# Nanobody design against a short chain dehydrogenase-like protein

The target is a short chain dehydrogenase-like proteobacteria domain-containing protein from Erythrobacteraceae.

Target sequence (possibly one domain of the protein): MNNALVEVTGLPAAPIDAAAAFHRDFVDQIRRYAREGDVVVVFDHADHDHRAWRLAAVQELAREAAPHRVNGVEGEDVQQVSETLFYLQSASGVTGQLLELARTSD

Starting nanobody sequence, numbered sequentially rather than by an antibody scheme: EVQLVESGGGLVQPGGSLRLSCVGSGRTYLITYMGWYRQAPGQEPEFLARITSNGDTNYADSVKGRFTISRDLAKSTVYLQMDYLKPEDTAVYYCNAGLFRSTDDAWGQGTQVTVSS

Folding the sequences together gives this model.
Amino acid sequence: MNNALVEVTGLPAAPIDAAAAFHRDFVDQIRRYAREGDVVVVFDHADHDHRAWRLAAVQELAREAAPHRVNGVEGEDVQQVSETLFYLQSASGVTGQLLELARTSD
Amino acid sequence: EVQLVESGGGLVQPGGSLRLSCVGSGRTYLITYMGWYRQAPGQEPEFLARITSNGDTNYADSVKGRFTISRDLAKSTVYLQMDYLKPEDTAVYYCNAGLFRSTDDAWGQGTQVTVSS
Repeated sequence: MNNALVEVTGLPAAPIDAAAAFHRDFVDQIRRYAREGDVVVVFDHADHDHRAWRLAAVQELAREAAPHRVNGVEGEDVQQVSETLFYLQSASGVTGQLLELARTSD
Repeated sequence: EVQLVESGGGLVQPGGSLRLSCVGSGRTYLITYMGWYRQAPGQEPEFLARITSNGDTNYADSVKGRFTISRDLAKSTVYLQMDYLKPEDTAVYYCNAGLFRSTDDAWGQGTQVTVSS
């Protein structure tokens, strides 16, 4: 393993509450991992109302983590996430991004 | 497409120490955890320790307090520090890795540890 993968689940439905829970339950561990290497935060897809707080959080974590990278991915599909992780490994200048993957049908 | 190679096994006296290493190569960005198992001749494989990409560790009760798992993310490497070794620790030690949302783990070839006078 050459990066930390943080899967974010169990957040409340309302964006304000989800943002609060993310900062309470995930941010400190992400900061610890970012001292050791790059971090990818994996979110499930959510309503568009969540994008602003997710992007802001990822950007702030990335700024603090430099020269290590912090990026976010929104998606559930194993193949799409795997392809995105491969891209991020080779894209050394990419940090502070929130990459929304294609939604999969049921 | 993840390959694991163990090293550091050998012959050691009772009470001694060894440090095993396991180096991952290939698609190591998919690794979510790495761990150690051992198998003695005629025995079932035994879980020893696991460390997640998040740094969380788990140990089998049989080795807790004597074995320590650690990692180096930059090198895609995990270590097993084994202290106070006993003849009962004699086995082939295997490294494994869990892959992102996969049911199949990657496995190394194993390294022999022999604890004997």

The structures and binding effects described here are predictions, not measurements.

1. For the F100G variant, binding to the target probably deteriorates. Neither the starting nanobody nor the variant has a reliable placement on the target, so contacts cannot explain this. Glycine removes an aromatic ring from CDR3 and loosens the backbone, and either could be costly. The starting design remains the parent sequence.

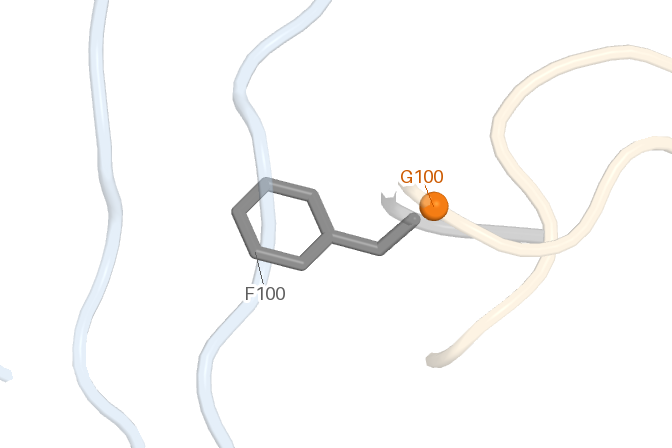
F100G, with the old binder laid onto the new pose; close-ups show the old side chain in gray, the new one in orange and any nearby target residues in blue. Each close-up shows one of several predicted models, with close polar atoms joined by dashes; the text counts only contacts that most of the models share.

2. For L30I/I51V, predicted binding is lower. These conservative mutations in CDR1 and CDR2 keep both side chains aliphatic. The binding mode stays unresolved, neither mutation can be blamed individually, and both are dropped.

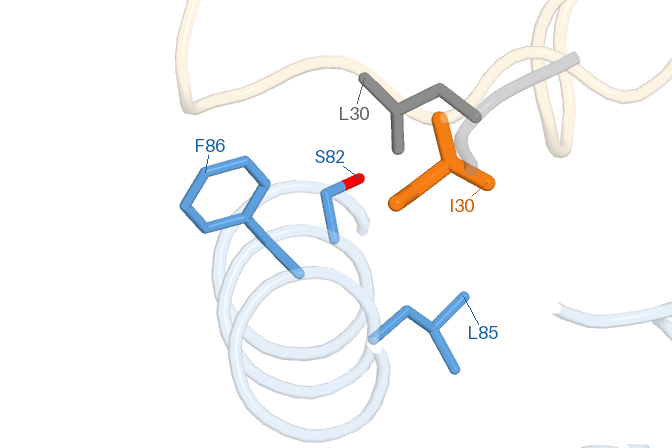
L30I with target Ser82, Leu85 and Phe86.

3. By the model's reckoning, the S53T/R101Q variant is a weaker binder than the parent sequence. It adds a methyl group in CDR2 and removes a positive charge from CDR3. With no dependable complex to inspect, the cause is unclear, and the pair is not kept.

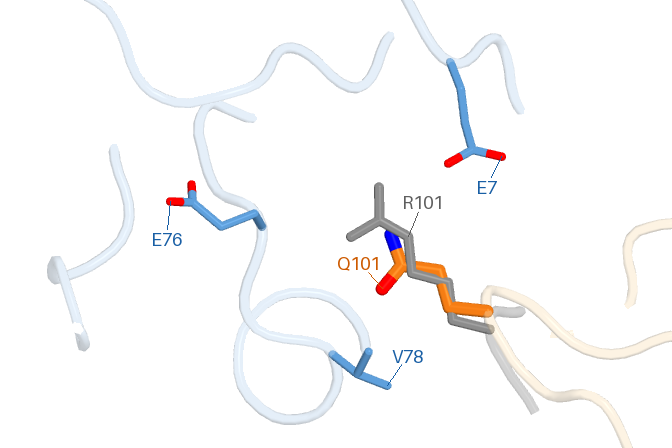
R101Q with target Glu7, Glu76 and Val78.

4. For the I31V variant, we'd expect binding to be on par with the parent sequence's. Trimming one carbon from this hydrophobic CDR1 side chain seems tolerated, but the nanobody's placement is still uncertain. The binder keeps Ile31.

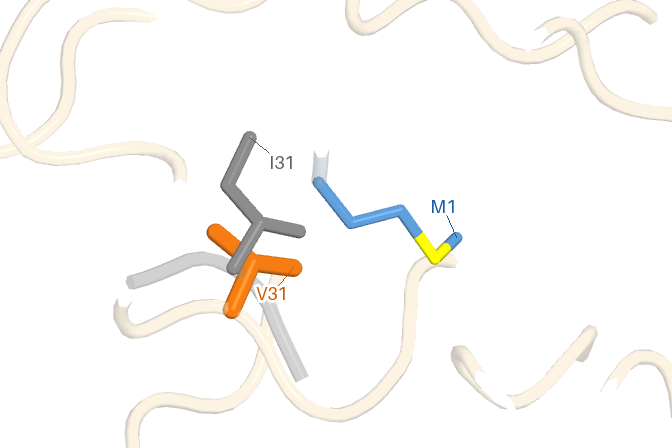
I31V beside target Met1.

5. For the T32F variant, binding probably weakens. A bulky ring replaces a small polar side chain in CDR1. Crowding is a possibility, though no trustworthy contacts are available to support it, and the binder keeps Thr32.

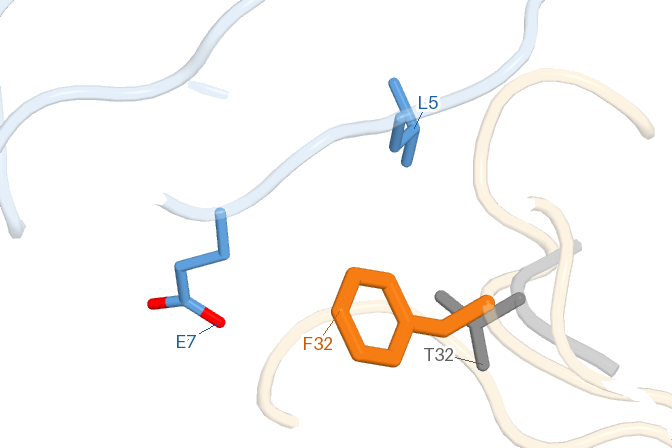
T32F with target Leu5 and Glu7.

6. For L30S/N54V, predicted binding is far higher, and the nanobody now settles into a well-defined pose. In CDR2, Val54 rests against target Ala4 on a strand and target Tyr33 on a helix, a surface that plausibly suits a small nonpolar side chain better than an amide. In CDR1, Ser30 only grazes target Ser82 and Leu85, so removing the larger leucine may let the loop approach their helix. The two contributions cannot be separated. This variant becomes the parent sequence.

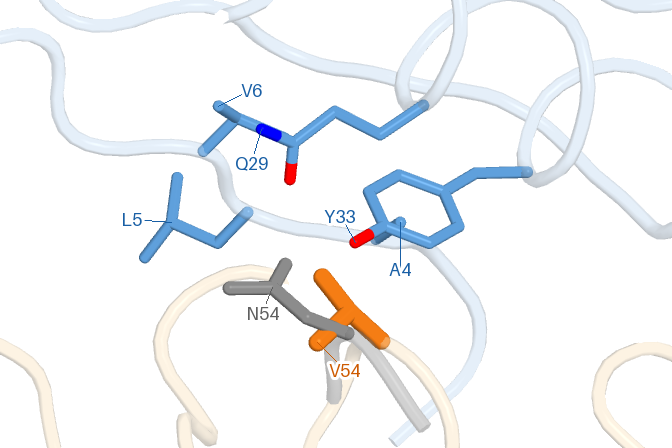
N54V with target Ala4, Leu5, Val6, Gln29 and Tyr33.

7. By the model's reckoning, R27W/V54T binds far more weakly than the parent sequence, and the defined pose is lost. In the parent, CDR1 Arg27 forms a salt bridge with target Glu83 and lies against target Phe86, but tryptophan cannot supply that charge. Threonine at binder position 54 keeps valine's shape while bringing a hydroxyl to the contact with target Ala4 and Tyr33. Either change could be responsible, and both are discarded.

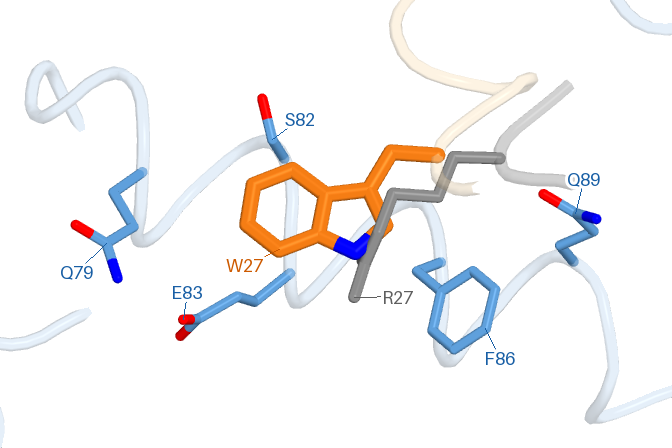
R27W with target Gln79, Ser82, Glu83, Phe86 and Gln89.

8. For the Y33F/F100Y variant, we'd expect stronger binding than the parent sequence's. Binder position 33, in CDR1, only brushes target Met1 with either ring. In CDR3, Phe100 lies against target Leu5, Glu7, Val42 and Val81, whereas Tyr100 exchanges Val42 for Val78 and Leu85 on the target helix. Meanwhile, binder Arg101 loses a salt bridge to target Asp44 and a hydrogen bond to the backbone of target Glu76. Fuller packing against the helix may outweigh those losses, although the tyrosine is not tested alone. Both mutations carry forward.

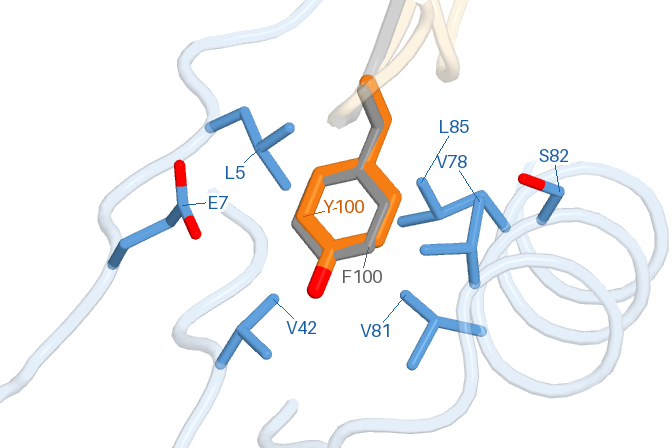
F100Y with target Leu5, Glu7, Val42, Val78, Val81 and Leu85.

9. For the T32S/V54W variant, binding probably deteriorates. Binder Val54 contacts target Tyr33 in the current parent, while Trp54 also covers target Ala4, Val6 and Gln29. However, binder Ser53 loses its hydrogen bond to the backbone of target Leu5, and binder Tyr100 loses contact with target Glu7. Serine at binder position 32 also gives up a faint contact with target Leu5. The large indole may gain surface at the expense of neighboring interactions. Neither mutation is kept.

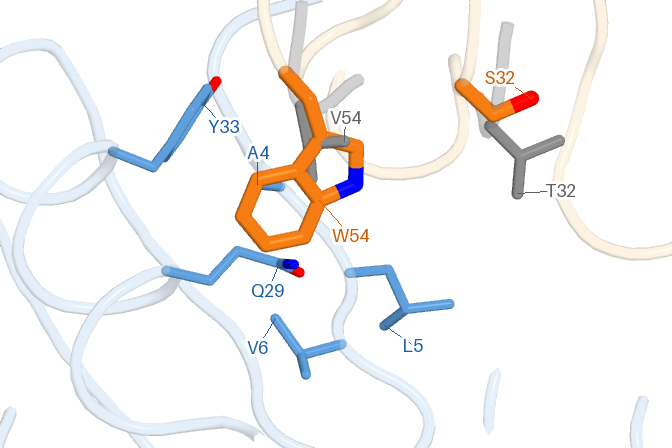
V54W and T32S with target Ala4, Leu5, Val6, Gln29 and Tyr33.

10. For T28R/T32Q, computed binding is far lower, and the nanobody can no longer be placed reliably. In the parent, CDR1 Thr28 hydrogen-bonds to target Asn2 and Gln89, while binder Thr32 only skims target Met1 and Leu5. A long arginine is unlikely to reproduce threonine's close-range bonds, though the glutamine may also contribute to the loss. The parent sequence stands.

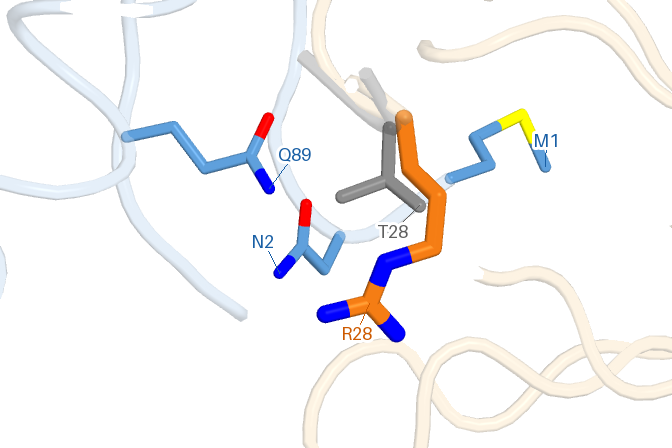
T28R, with the variant laid onto the earlier design's pose, near target Met1, Asn2 and Gln89.

11. The model makes S53T/Y100R a far weaker binder than the parent sequence, with no settled pose. Binder Ser53 normally sits against target Met1 and bonds to the backbone of target Leu5, where an extra methyl group may not fit. Arginine at binder position 100 replaces a ring lying on a largely hydrophobic patch, and the nearby target Glu7 may be too little to compensate for burying a charge. Both mutations are dropped.

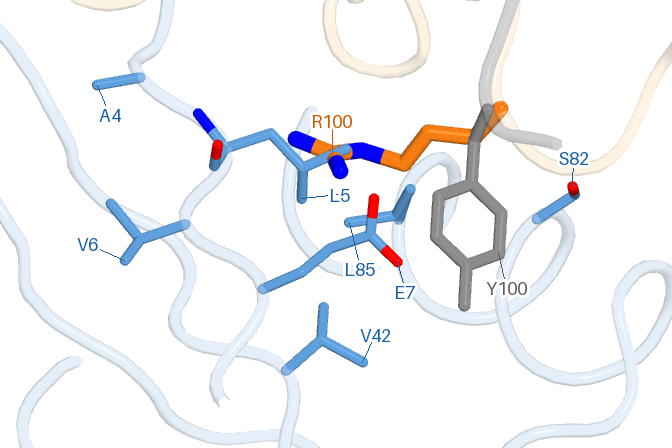
Y100R, with the variant laid onto the earlier design's pose, near target Leu5, Glu7, Val42, Ser82 and Leu85.

12. For the V54N/Y100F variant, we'd expect weaker binding than the parent sequence's. Both positions revert to their starting residues. Binder Asn54 still contacts target Tyr33 and adds a hydrogen bond to it through its own backbone. Binder Phe100 loses target Val78 and Leu85, while binder Arg101 regains its bond to the backbone of target Glu76. The result fits a benefit from tyrosine's helix contacts without isolating it, and the surviving pose suggests that binder Val54 is not essential for docking. The parent is retained.

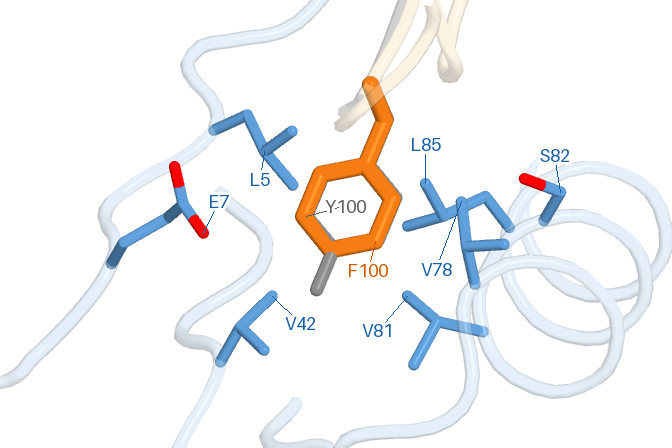
Y100F with target Leu5, Glu7, Val42, Val78, Val81 and Leu85.

13. For the S53V/V54N variant, binding probably deteriorates sharply. Binder Val53 touches target Met1 and Ala4 but has no hydroxyl to bond with the backbone of target Leu5. Binder Asn54 both contacts and hydrogen-bonds to target Tyr33. The previous variant also contains V54N and suffers less, which points toward the missing serine bond, although the two also differ at position 100. Neither mutation is adopted.

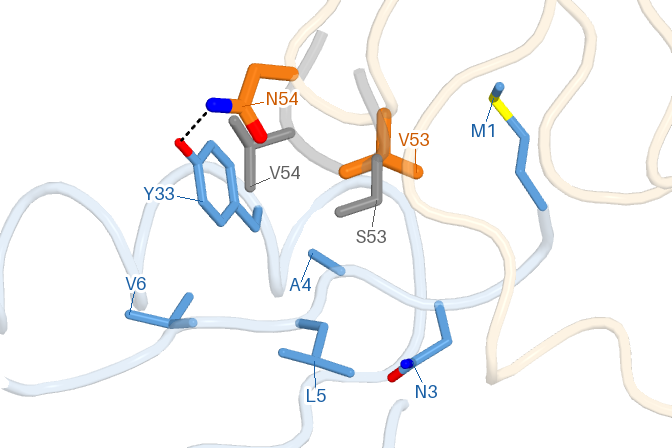
S53V and V54N with target Met1, Asn3, Ala4, Leu5, Val6 and Tyr33.

14. For T52Y, predicted binding is about steady. This CDR2 position makes only marginal contact with target Met1 as either threonine or tyrosine, which may be why a much larger side chain is tolerated. Binder Ser76 gains a contact with target Asn2 without clear benefit, and the parent keeps Thr52.

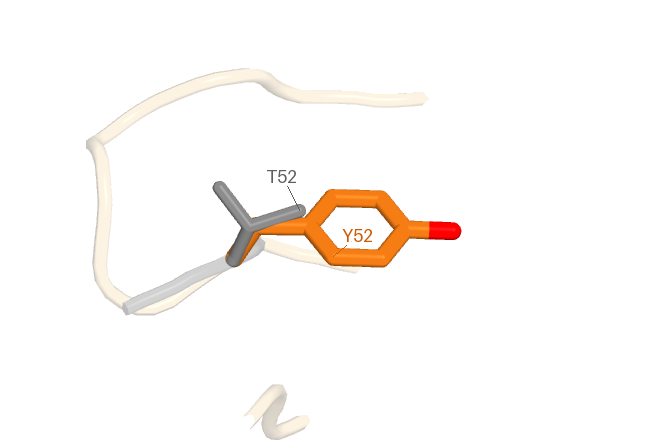
T52Y, with no target residue close enough to be drawn.

15. By the model's reckoning, the G26S variant is a far weaker binder than the parent sequence, and its placement becomes uncertain. In the parent, the backbone of CDR1 Gly26 hydrogen-bonds to target Gln89. Serine has the same backbone groups, so the likely problem is conformation: glycine allows angles that other residues disfavor, and these may position the rest of the loop. The glycine stays.

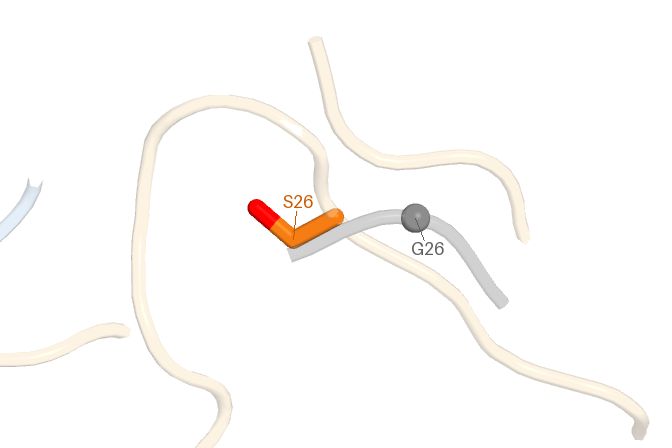
G26S, with no target residue near enough to show.

16. For the Y29E/Y100I variant, we'd expect far weaker binding than the parent sequence's, and no dependable pose emerges. In the parent, CDR1 Tyr29 nestles among target Asn2, Asn3, Val40, Leu85, Leu88 and Gln89, and hydrogen-bonds to target Asp38 and Arg69. Glutamate would put a negative charge among nonpolar side chains and near an aspartate. Isoleucine also removes the broad ring of binder Tyr100, so the loss cannot be assigned to one site. Both tyrosines are retained.

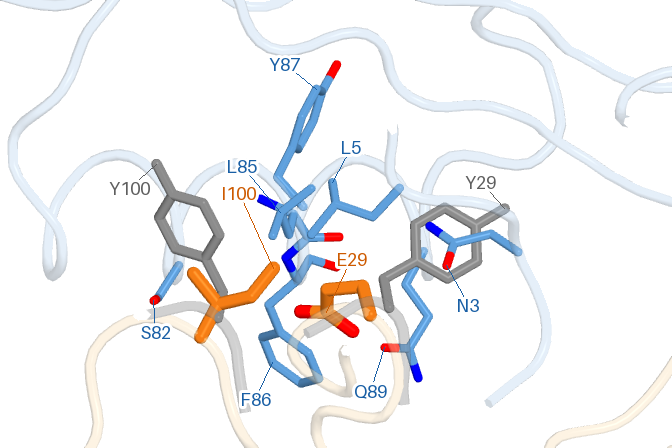
Y29E and Y100I, with the variant laid onto the earlier design's pose, near target Asn3, Leu5, Ser82, Leu85, Phe86 and Gln89.

17. For the D105E variant, binding probably improves. Neither aspartate nor the longer glutamate makes a persistent target contact from this CDR3 position. Elsewhere, binder Thr28 gains packing and a backbone-to-backbone hydrogen bond with target Asn2. Binder framework residue Leu73 also bonds to that asparagine through its backbone, while losing contact with target Glu36. The effect appears indirect, and the contacts do not reveal how it is transmitted. This variant becomes the parent sequence.

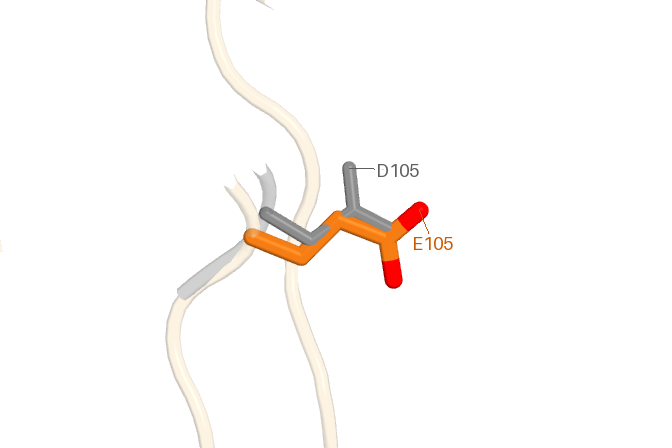
D105E, with no target residue close enough to be drawn.

18. For I51N/Y100V, predicted binding is far lower, and the pose shifts. Binder Val100 picks up target Val42 but loses the tyrosine's contacts with target Leu5 and Val78. Binder position 51 goes from grazing target Met1 to grazing target Tyr33. It usually faces the nanobody core, so asparagine could unsettle CDR2. Some new contacts form, but CDR1 loses the bond from Gly26 to target Gln89, the packing of Arg27 on target Phe86 and the backbone pairing of Thr28 with target Asn2. Either mutation could drive the shift, and neither is kept.

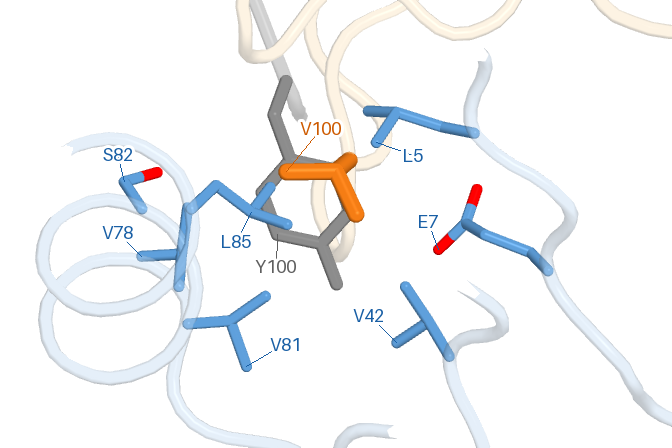
Y100V with target Leu5, Glu7, Val42, Val78, Val81 and Leu85.

19. By the model's reckoning, R27N binds far more weakly than the parent sequence. Binder Asn27 still touches target Phe86, adds target Leu85 and bonds to the backbone of target Ser82, but the salt bridge to target Glu83 is gone. Its neighbor Thr28 also loses its packing and hydrogen bonds with target Asn2. Together with variant 7, this suggests that arginine's charge and reach help hold CDR1 in position. The mutation is discarded.

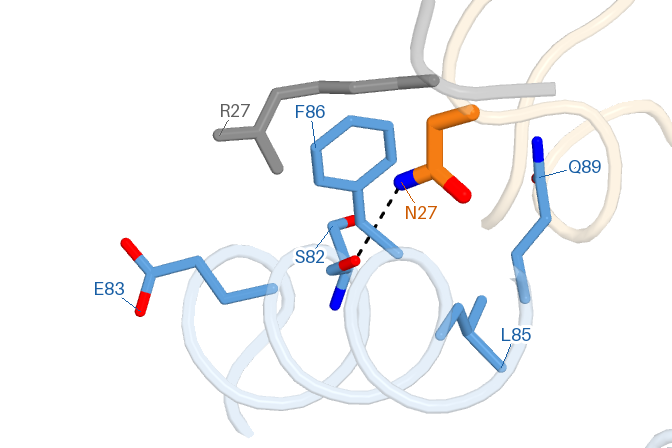
R27N with target Ser82, Glu83, Leu85, Phe86 and Gln89.

The best design overall is variant 17, which carries L30S/Y33F/N54V/F100Y/D105E. It has a confidently modelled interface and is predicted to bind far better than the starting nanobody.

Final sequence: EVQLVESGGGLVQPGGSLRLSCVGSGRTYSITFMGWYRQAPGQEPEFLARITSVGDTNYADSVKGRFTISRDLAKSTVYLQMDYLKPEDTAVYYCNAGLYRSTDEAWGQGTQVTVSS

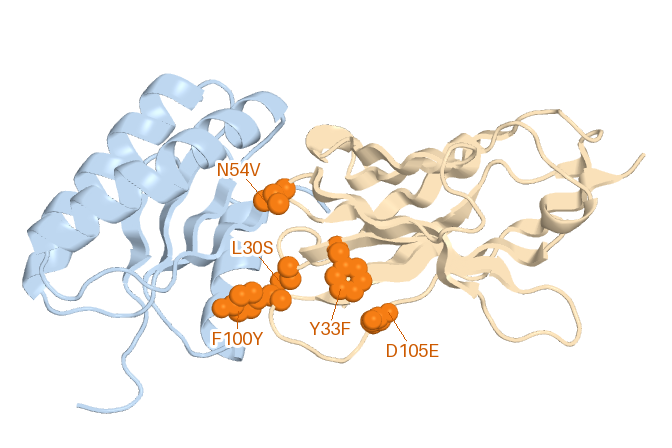
The whole final complex, with the target in pale blue, the binder in pale orange and the side chains that differ from the start as orange spheres.

Against this target, the predictions favor a CDR1 that keeps Gly26, Arg27, Thr28 and Tyr29. Glycine appears to supply the backbone shape, arginine pairs with target Glu83, and threonine bridges target Asn2 and Gln89. Tyrosine combines hydrophobic packing with hydrogen bonds to target Asp38 and Arg69. A small serine at binder position 30 accompanies the defined pose, though its own contribution is untested.

In CDR2, the predictions favor a small hydroxyl side chain at position 53 for the backbone of target Leu5, and a compact nonpolar one at 54 for target Tyr33. In CDR3, they favor Tyr100 spanning the target's strand and helix, beside an Arg101 that pairs with target Glu7. They also prefer glutamate at binder position 105, despite its lack of steady contact. The binder framework takes part too: Arg71, Leu73 and Ser76 join CDR1 Ile31 and Met34 around target Met1, and Arg71 forms a salt bridge with target Glu36.

The predictions argue against replacing binder Gly26 or removing the charge of binder Arg27. On the less direct evidence of paired mutations, they also disfavor long or charged replacements for binder Thr28 and Tyr29, branching at 53, bulky or polar side chains at 54, and nonaromatic residues at 100.